# Substitutions in a nanobody against thioredoxin domain-containing protein 9

The target was thioredoxin domain-containing protein 9: MLQLKDQLQQLNDHQLKGYGTYCEIKKEKDLLDLTVKERNVIVHFFKADFKLCKLMDSHLEALAEKHFGTKFAKVSVEVAKFCVGKFGIKVLPAILVFIDAKYKDRIIGFEELGNNENFTTEMLERRLAKSGVILLPDVQPQENKTLLGYDRRKPDEESDDEDY

The starting nanobody, numbered sequentially along its chain, was: QVQLQESGGGLVQTGGSLRLSCKASGRTSDIFRMAWSRQAPGKQREFVASIWTGINYTYYSGSVKGRFTVSRDNAKETVYLQMNDLKPEDSAVYYCAALVVPPDSSGASSADYWGRGTQVTVSS

Predicted starting complex, target first:
Amino acid sequence: MLQLKDQLQQLNDHQLKGYGTYCEIKKEKDLLDLTVKERNVIVHFFKADFKLCKLMDSHLEALAEKHFGTKFAKVSVEVAKFCVGKFGIKVLPAILVFIDAKYKDRIIGFEELGNNENFTTEMLERRLAKSGVILLPDVQPQENKTLLGYDRRKPDEESDDEDY
Amino acid sequence: QVQLQESGGGLVQTGGSLRLSCKASGRTSDIFRMAWSRQAPGKQREFVASIWTGINYTYYSGSVKGRFTVSRDNAKETVYLQMNDLKPEDSAVYYCAALVVPPDSSGASSADYWGRGTQVTVSS
């Protein structure tokens, strides 16, 4: 049908962009391009010869194959020096999450993954889903909720009768 | 906290030029990206152009690429939008936005700050 042709075109476009794979970014400009051109982006900041970063690589590679709607990439901290400084990356491995070109979340080391290297791919998957960068049926992204249930919006949204 | 003030809007004829300014104040060191968006009456706000702070990287929507240029003066904490070859379709309220890196707390969403906007009207 017409929708099937459109779906095949979209899938092919995503494959050409490297969705479904986990690739290394070699130039910092390409990292900046990725964060503004793609809707859902996960970037692993790594250092060569770090065993724990290679462990994180194995989990992220598996998730990239599963979550075809999200761009998974890695970049060496030696390549991304501006971003390392700007985002204050001091502990590796570090994962930064961008959604709609906005910096939304980070996972630093293994602190939120049971604080040891024995975490499962599912633990990482569920932690990433809290940001909304990947979707799981039983995980609701935190970014869209407050204690009072108000939708978090840009500051120019409708105001209440609250005093300042 | 970051405050933004746009200026430079006005009325111009088709084919004309305007330069918008956005001055940032407050905790500007937290800003990693400044952006321009616009909203015409009855339409959704749309992205126009952006610039990263601290590195010379710009990005443009397809509708303005080649006609608009975003730039920045670090000493003045000011971002500019040079708009050339203006068309009636460019008529809108133009908003400046600042995207910030939140303080060192994991899981916190980033915050956007927006100016009040400046009106650009392009007459045919």
């Amino acid at each position: 049908m017409l929708q099937l042709k459109d779906q095949l075109q979209q899938l092919n476009d995503h494959q050409l962009k490297g969705y479904g794979t986990y690739c290394e970014i070699k130039k910092e400009k390409d990292l900046l391009d990725l964060t503004v051109k793609e809707r859902n982006v996960i970037v692993h900041f790594f250092k060569a010869d770090f065993k724990l970063c290679k462990l994180m690589d194995s989990h992220l590679e598996a998730l990239a194959e599963k979550h075809f709607g999200t761009k998974f990439a890695k970049v060496s901290v030696e390549v991304a020096k501006f971003c390392v400084g700007k985002f204050g990356i001091k502990v590796l491995p570090a994962i930064l999450v961008f959604i709609d070109a906005k910096y939304k979340d980070r996972i630093i080391g293994f602190e939120e993954l049971g604080n040891n290297e024995n975490f499962t791919t599912e633990m990482l998957e569920r932690r990433l889903a809290k940001s909304g960068v990947i979707l799981l049926p039983d995980v609701q992204p935190q970014e869209n909720k407050t204690l009072l249930g108000y939708d978090r919006r840009k500051p120019d949204e409708e105001s209440d009768d609250e005093d300042y | 906290q970051v405050q933004l003030q746009e200026s430079g809007g006005g009325l111009v004829q088709t084919g004309g030029s305007l330069r918008l300014s956005c001055k940032a104040s407050g905790r500007t060191s937290d800003i990693f990206r400044m952006a321009w968006s616009r909203q015409a009456p009855g339409k959704q706000r749309e992205f126009v152009a952006s610039i990263w702070t601290g590195i010379n990287y710009t990005y443009y929507s397809g509708s303005v690429k080649g006609r608009f240029t975003v730039s920045r003066d670090n000493a003045k904490e000011t971002v500019y939008l040079q708009m050339n070859d203006l068309k009636p379709e460019d008529s809108a309220v133009y908003y400046c936005a600042a995207l910030v890196v939140p303080p060192d707390s994991s899981g916190a969403s980033s915050a956007d700050y927006w100016g009040r906007g400046t009106q650009v009207t392009v007459s045919s």

None of these binders was made or assayed, and all structures and binding effects are predictions.

## Round 1: Position 106

Threonine was put in place of the binder's Ser106, a CDR3 residue with no stable target contact. Predicted binding remained comparable, and the starting design was kept. Threonine also made no lasting contact, so its extra methyl group probably had nothing to bury itself against.

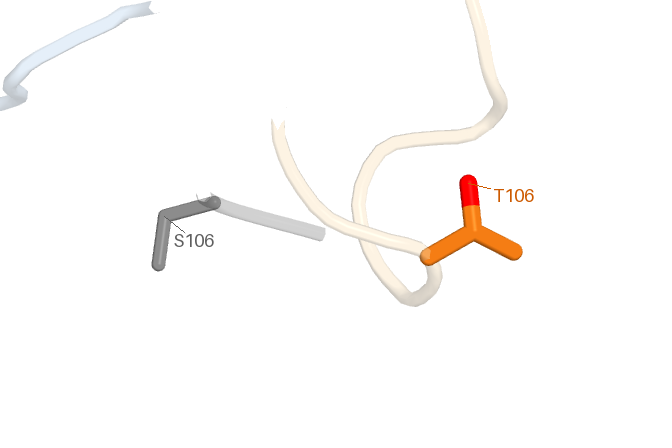
Threonine in place of Ser106, with the old binder overlaid on the new pose, the old side chain gray, the new one orange and no target residue (otherwise blue) near enough to draw. Here and below, any dashes link polar atoms that lie close in one sampled model; the text counts only contacts that most of the models share.

## Round 2: Position 32

Leucine went in place of Phe32 in CDR1, which lay against the target's Lys86, Phe87 and Tyr103. The predicted hold was far firmer, and this became the best design so far.

Leucine kept the first two contacts and exchanged target Tyr103 for Phe82. The binder shifted, losing two hydrogen bonds to target Lys86 but gaining one to Lys29 and packing against Val36. The smaller side chain may have allowed a better seating on the target's helices.

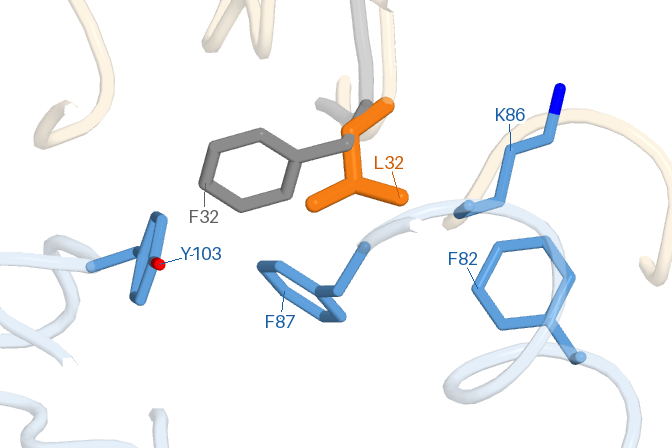
Leucine in place of Phe32, with target Phe82, Lys86, Phe87 and Tyr103.

## Round 3: Positions 32 and 107

Tyrosine was put in place of the binder's Leu32, which touched target Phe82, Lys86 and Phe87, and arginine in place of Gly107 in CDR3, which grazed target Arg106. The binder was expected to bind more tightly, and both substitutions were carried forward.

Tyr32 packed against target Lys86, Phe87 and Tyr103 and hydrogen-bonded to the Tyr103 backbone, while Arg107 reached target Glu112. Both hydrogen bonds to target Lys86 returned, and the gains at Lys29 and Val36 disappeared. This round alone could not divide the credit.

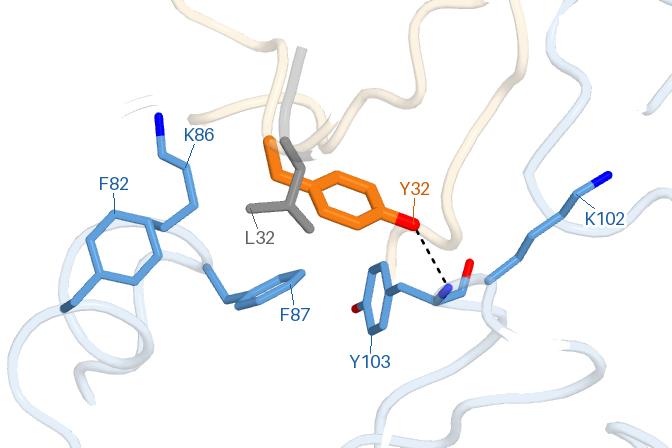
Tyrosine in place of Leu32, with target Phe82, Lys86, Phe87, Lys102 and Tyr103.

## Round 4: Position 108

Proline went in place of Ala108 in CDR3, which brushed target Tyr103 and Arg106. The prediction suggested little change in affinity, and alanine stayed. Proline made no stable contact, so stiffening the loop here apparently offered little by itself.

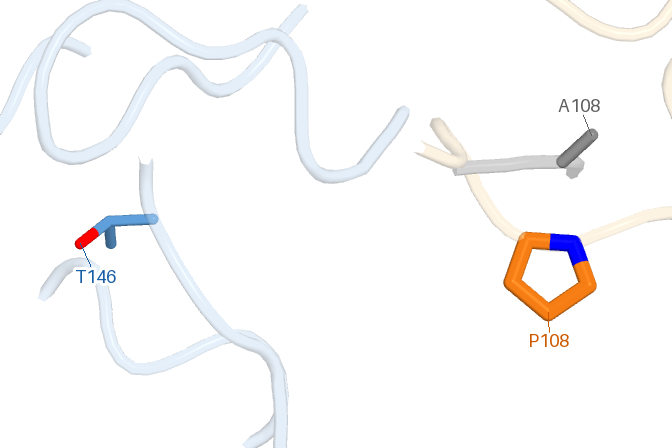
Proline in place of Ala108, with target Thr146.

## Round 5: Position 54

Alanine was put in place of Gly54 in CDR2, which lay just within reach of target Phe82. Predicted binding deteriorated sharply, and glycine was retained.

Alanine packed against that ring, but the binder moved and its Thr53 lost a hydrogen bond to target Lys86. The methyl group may have crowded a close fit, or the loop may have needed a backbone shape that favors glycine.

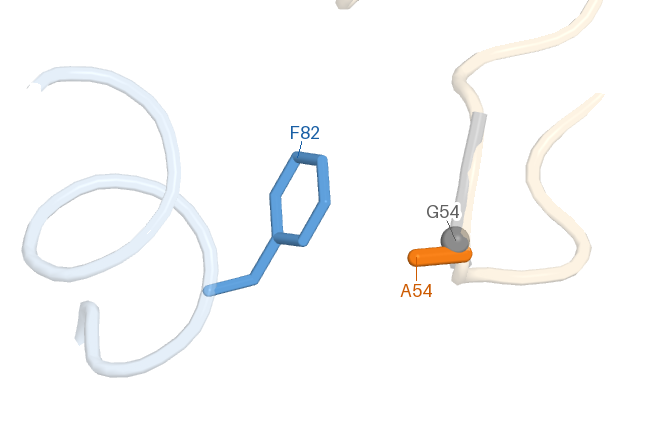
Alanine in place of Gly54, with target Phe82.

## Round 6: Positions 107 and 109

Threonine went in place of the binder's Arg107, which touched target Glu112, and glycine in place of Ser109, which skimmed target Lys104 and Lys145. The modelled hold was neither firmer nor looser than that of the best design so far, so neither was adopted.

Threonine had no stable partner, and glycine only grazed target residues 103 to 105. The arginine's contact therefore seemed dispensable.

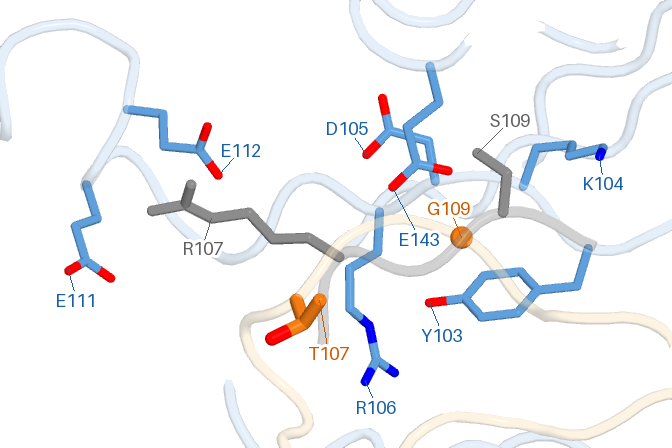
Threonine in place of Arg107 and glycine in place of Ser109, with target residues including Tyr103, Lys104, Asp105 and Glu112.

## Round 7: Position 52

Leucine was put in place of Trp52 in CDR2, which rested on the target's Leu32, Phe82 and Phe87. The variant was expected to bind far less tightly and was discarded. No reliable pose emerged, but leucine was probably too small to cover the hydrophobic patch spanned by tryptophan's two rings.

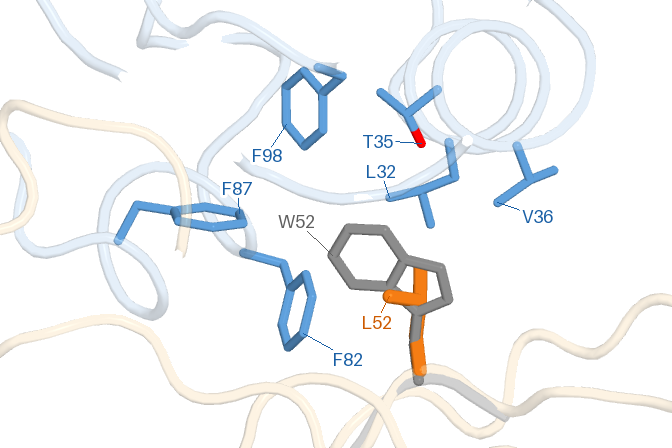
Leucine in place of Trp52, overlaid on the earlier pose, with target residues including Leu32, Val36, Phe82 and Phe87.

## Round 8: Position 58

Proline went in place of Thr58 in CDR2, which had no lasting target contact. The prediction pointed to a gain in affinity, making this the best design so far.

Proline made no stable contact either. The binder's Trp52 gained packing on target Val36, while a few contacts, including the Thr53 hydrogen bond to target Lys86, were lost. The contacts did not clearly explain the gain, although proline may have steadied the neighboring backbone.

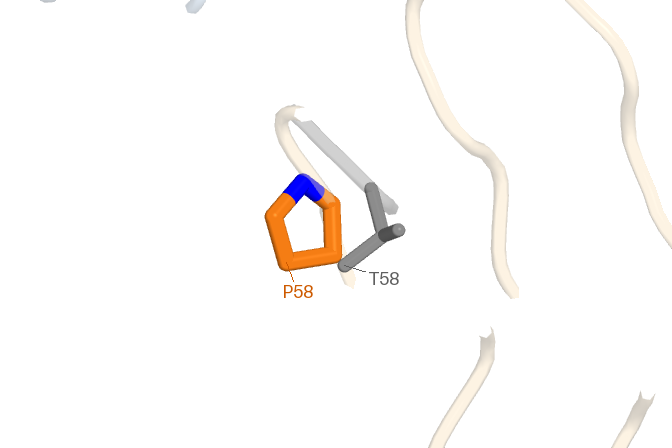
Proline in place of Thr58, with no target residue near enough to draw.

## Round 9: Position 102

Arginine was put in place of Pro102 in CDR3, which had no stable partner on the target. Computed binding remained comparable, and proline stayed. Arginine found no partner either, and new contacts from the binder's Pro103 to target Phe87 and Arg106 brought no evident benefit.

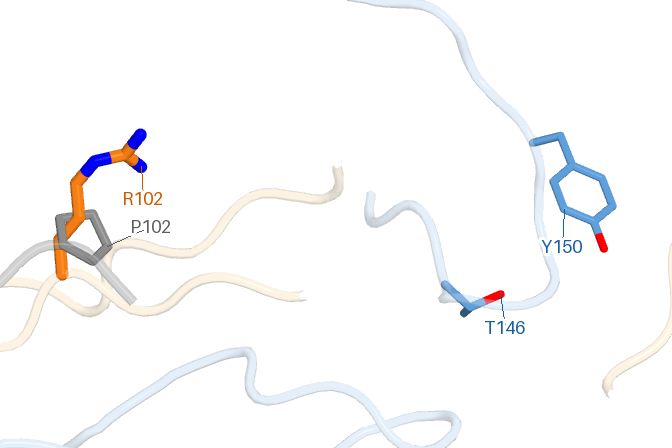
Arginine in place of Pro102, with target Thr146 and Tyr150.

## Round 10: Position 32

Arginine went in place of the binder's Tyr32, which packed against target Lys86, Phe87 and Tyr103 and hydrogen-bonded to the Tyr103 backbone. The predicted hold was far looser, and tyrosine was kept. The variant could not be placed with confidence, but a positive charge probably suited neither the aromatic rings nor the nearby lysine.

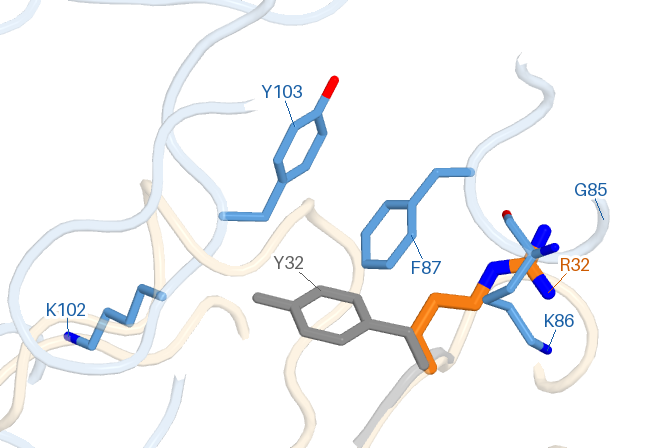
Arginine in place of Tyr32, overlaid on the earlier pose, with target residues including Lys86, Phe87 and Tyr103.

## Round 11: Position 32

Phenylalanine was put in place of the same Tyr32, removing only the hydroxyl from the ring that met target Lys86, Phe87 and Tyr103. The binder was expected to bind less tightly, so tyrosine remained.

Phenylalanine packed against all three residues but lacked the hydrogen bond to the target's backbone. That bond was therefore the likely source of tyrosine's advantage over phenylalanine.

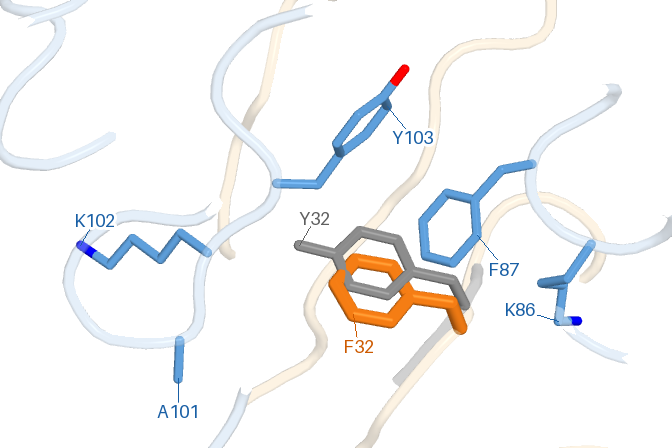
Phenylalanine in place of Tyr32, with target residues including Lys86, Phe87 and Tyr103.

## Round 12: Position 107

Lysine went in place of the binder's Arg107, which now formed a salt bridge with target Glu112 but also lay near the like-charged Arg127. Affinity was predicted to be about the same, and arginine stayed. Lysine made no stable contact, so losing an attraction and a repulsion together may have roughly cancelled.

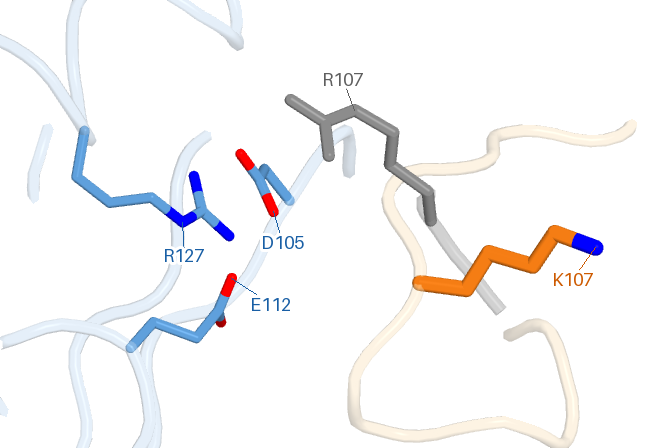
Lysine in place of Arg107, with target Asp105, Glu112 and Arg127.

## Round 13: Positions 97, 102 and 108

In CDR3, glutamate went in place of Ala97, arginine in place of Pro102 and proline in place of Ala108. The first two original residues had no stable contacts, while Ala108 now touched target Tyr103 and Arg106. Predicted binding improved, and all three substitutions entered the best design so far.

Glu97 formed a salt bridge with target Lys102, Arg102 grazed target Tyr164, and Pro108 lay along target Tyr103, Lys104 and Asp105. Hydrogen bonding to target Tyr103 passed from the binder's Ser110 to its Ser106. The arginine and proline had each made little difference alone, so the salt bridge was a plausible cause, but glutamate was never tried separately.

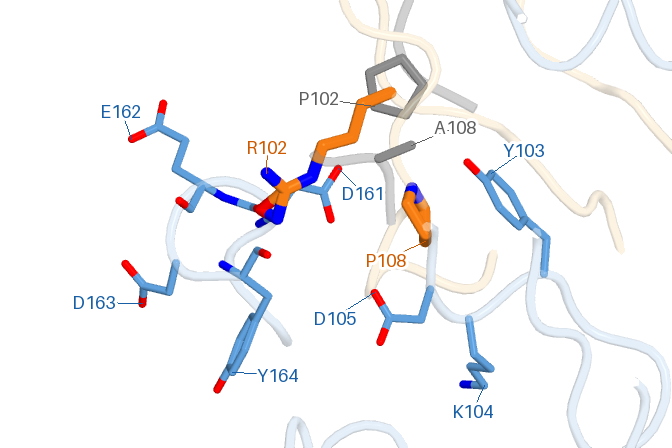
Arginine in place of Pro102 and proline in place of Ala108, with target residues including Tyr103, Lys104, Asp105 and Tyr164.

## Round 14: Positions 107, 110 and 113

Asparagine went in place of Arg107, phenylalanine in place of Ser110 and lysine in place of Tyr113, all in CDR3. Arg107 had touched target Arg106, Ser110 had touched target Asn144, and Tyr113 had no stable partner. The modelled hold was looser, and the set was dropped.

Phe110 packed against target Leu147, while the other two made only glancing contacts. The binder's Ser106 lost its backbone hydrogen bond to target Tyr103, suggesting a displaced loop, though no single substitution could be blamed.

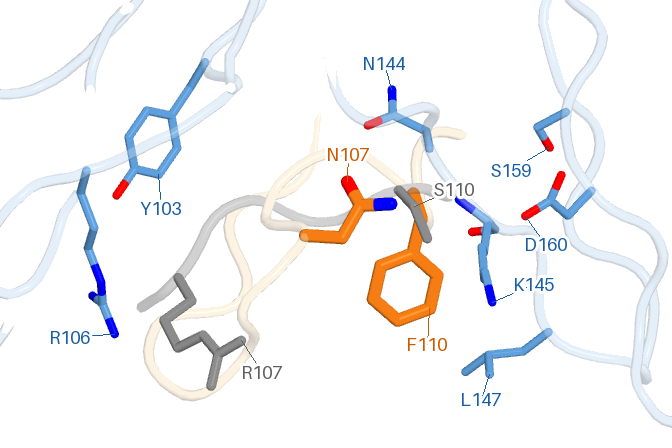
Asparagine in place of Arg107 and phenylalanine in place of Ser110, with target residues including Arg106, Asn144, Lys145 and Leu147.

## Round 15: Positions 31 and 107

Asparagine was put in place of Ile31 in CDR1, whose backbone hydrogen-bonded to target Lys86, and glutamine in place of Arg107, which lay against target Arg106. The variant was expected to bind far less tightly and was set aside.

No trustworthy pose emerged. Position 107 had tolerated threonine and lysine, so suspicion fell on losing isoleucine, which may have supported the shape of CDR1. The two effects were not separated, however.

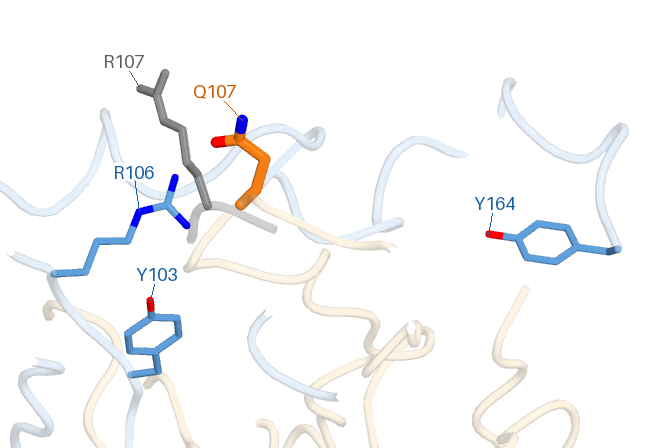
Glutamine in place of Arg107, with target Tyr103, Arg106 and Tyr164.

## Round 16: Position 112

Glutamate went in place of Asp112 in CDR3, which formed a salt bridge with target Lys102. The prediction indicated little effect on affinity, and aspartate was kept. The longer side chain lost the bridge and only brushed target Arg153. The binder's Glu97 may have been a sufficient partner for the lysine.

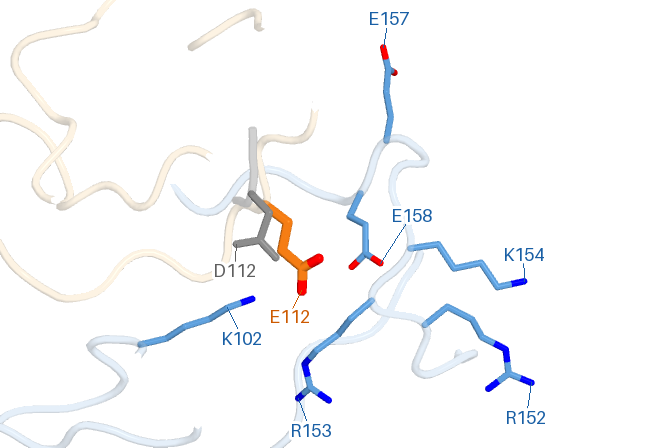
Glutamate in place of Asp112, with target residues including Lys102 and Arg153.

## The resulting design

The best design overall came from round 13 and was predicted to bind far better than the start, with a confidently modelled interface. It carried Tyr32, Pro58, Glu97, Arg102, Arg107 and Pro108.

Its sequence was: QVQLQESGGGLVQTGGSLRLSCKASGRTSDIYRMAWSRQAPGKQREFVASIWTGINYPYYSGSVKGRFTVSRDNAKETVYLQMNDLKPEDSAVYYCEALVVRPDSSRPSSADYWGRGTQVTVSS

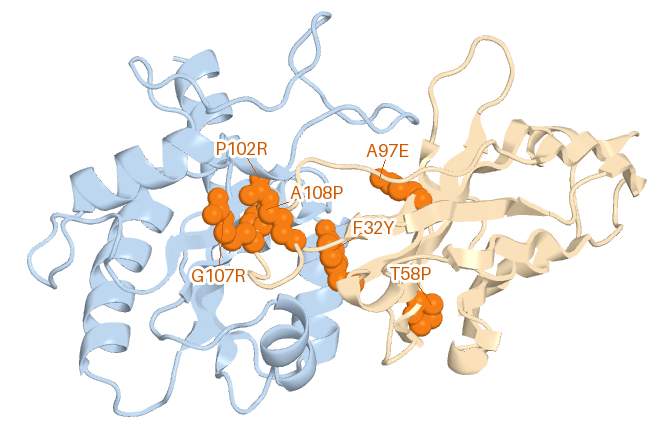
The whole complex, with the target pale blue, the binder pale orange and the side chains that differ from the start as orange spheres.

## What the target wanted from a binder

The predictions favored a large aromatic side chain, tryptophan, at binder position 52, covering target Leu32, Val36, Phe82 and Phe87, with glycine nearby at 54. At binder position 32 they favored tyrosine, which combined packing with a hydrogen bond to the target's Tyr103 backbone. The binder's Tyr57 and Tyr59 lay along the target helix from Lys29 to Lys37 but were never varied.

Proline was favored at binder position 58, probably for backbone shape. An acidic partner for target Lys102 also appeared useful, although Glu97 was only assessed alongside other changes. Binder positions 102 and 106 to 109 tolerated several substitutions.

The predictions argued against shrinking the binder's Trp52, enlarging Gly54, putting a positive charge at position 32 and, less certainly, making Ile31 polar.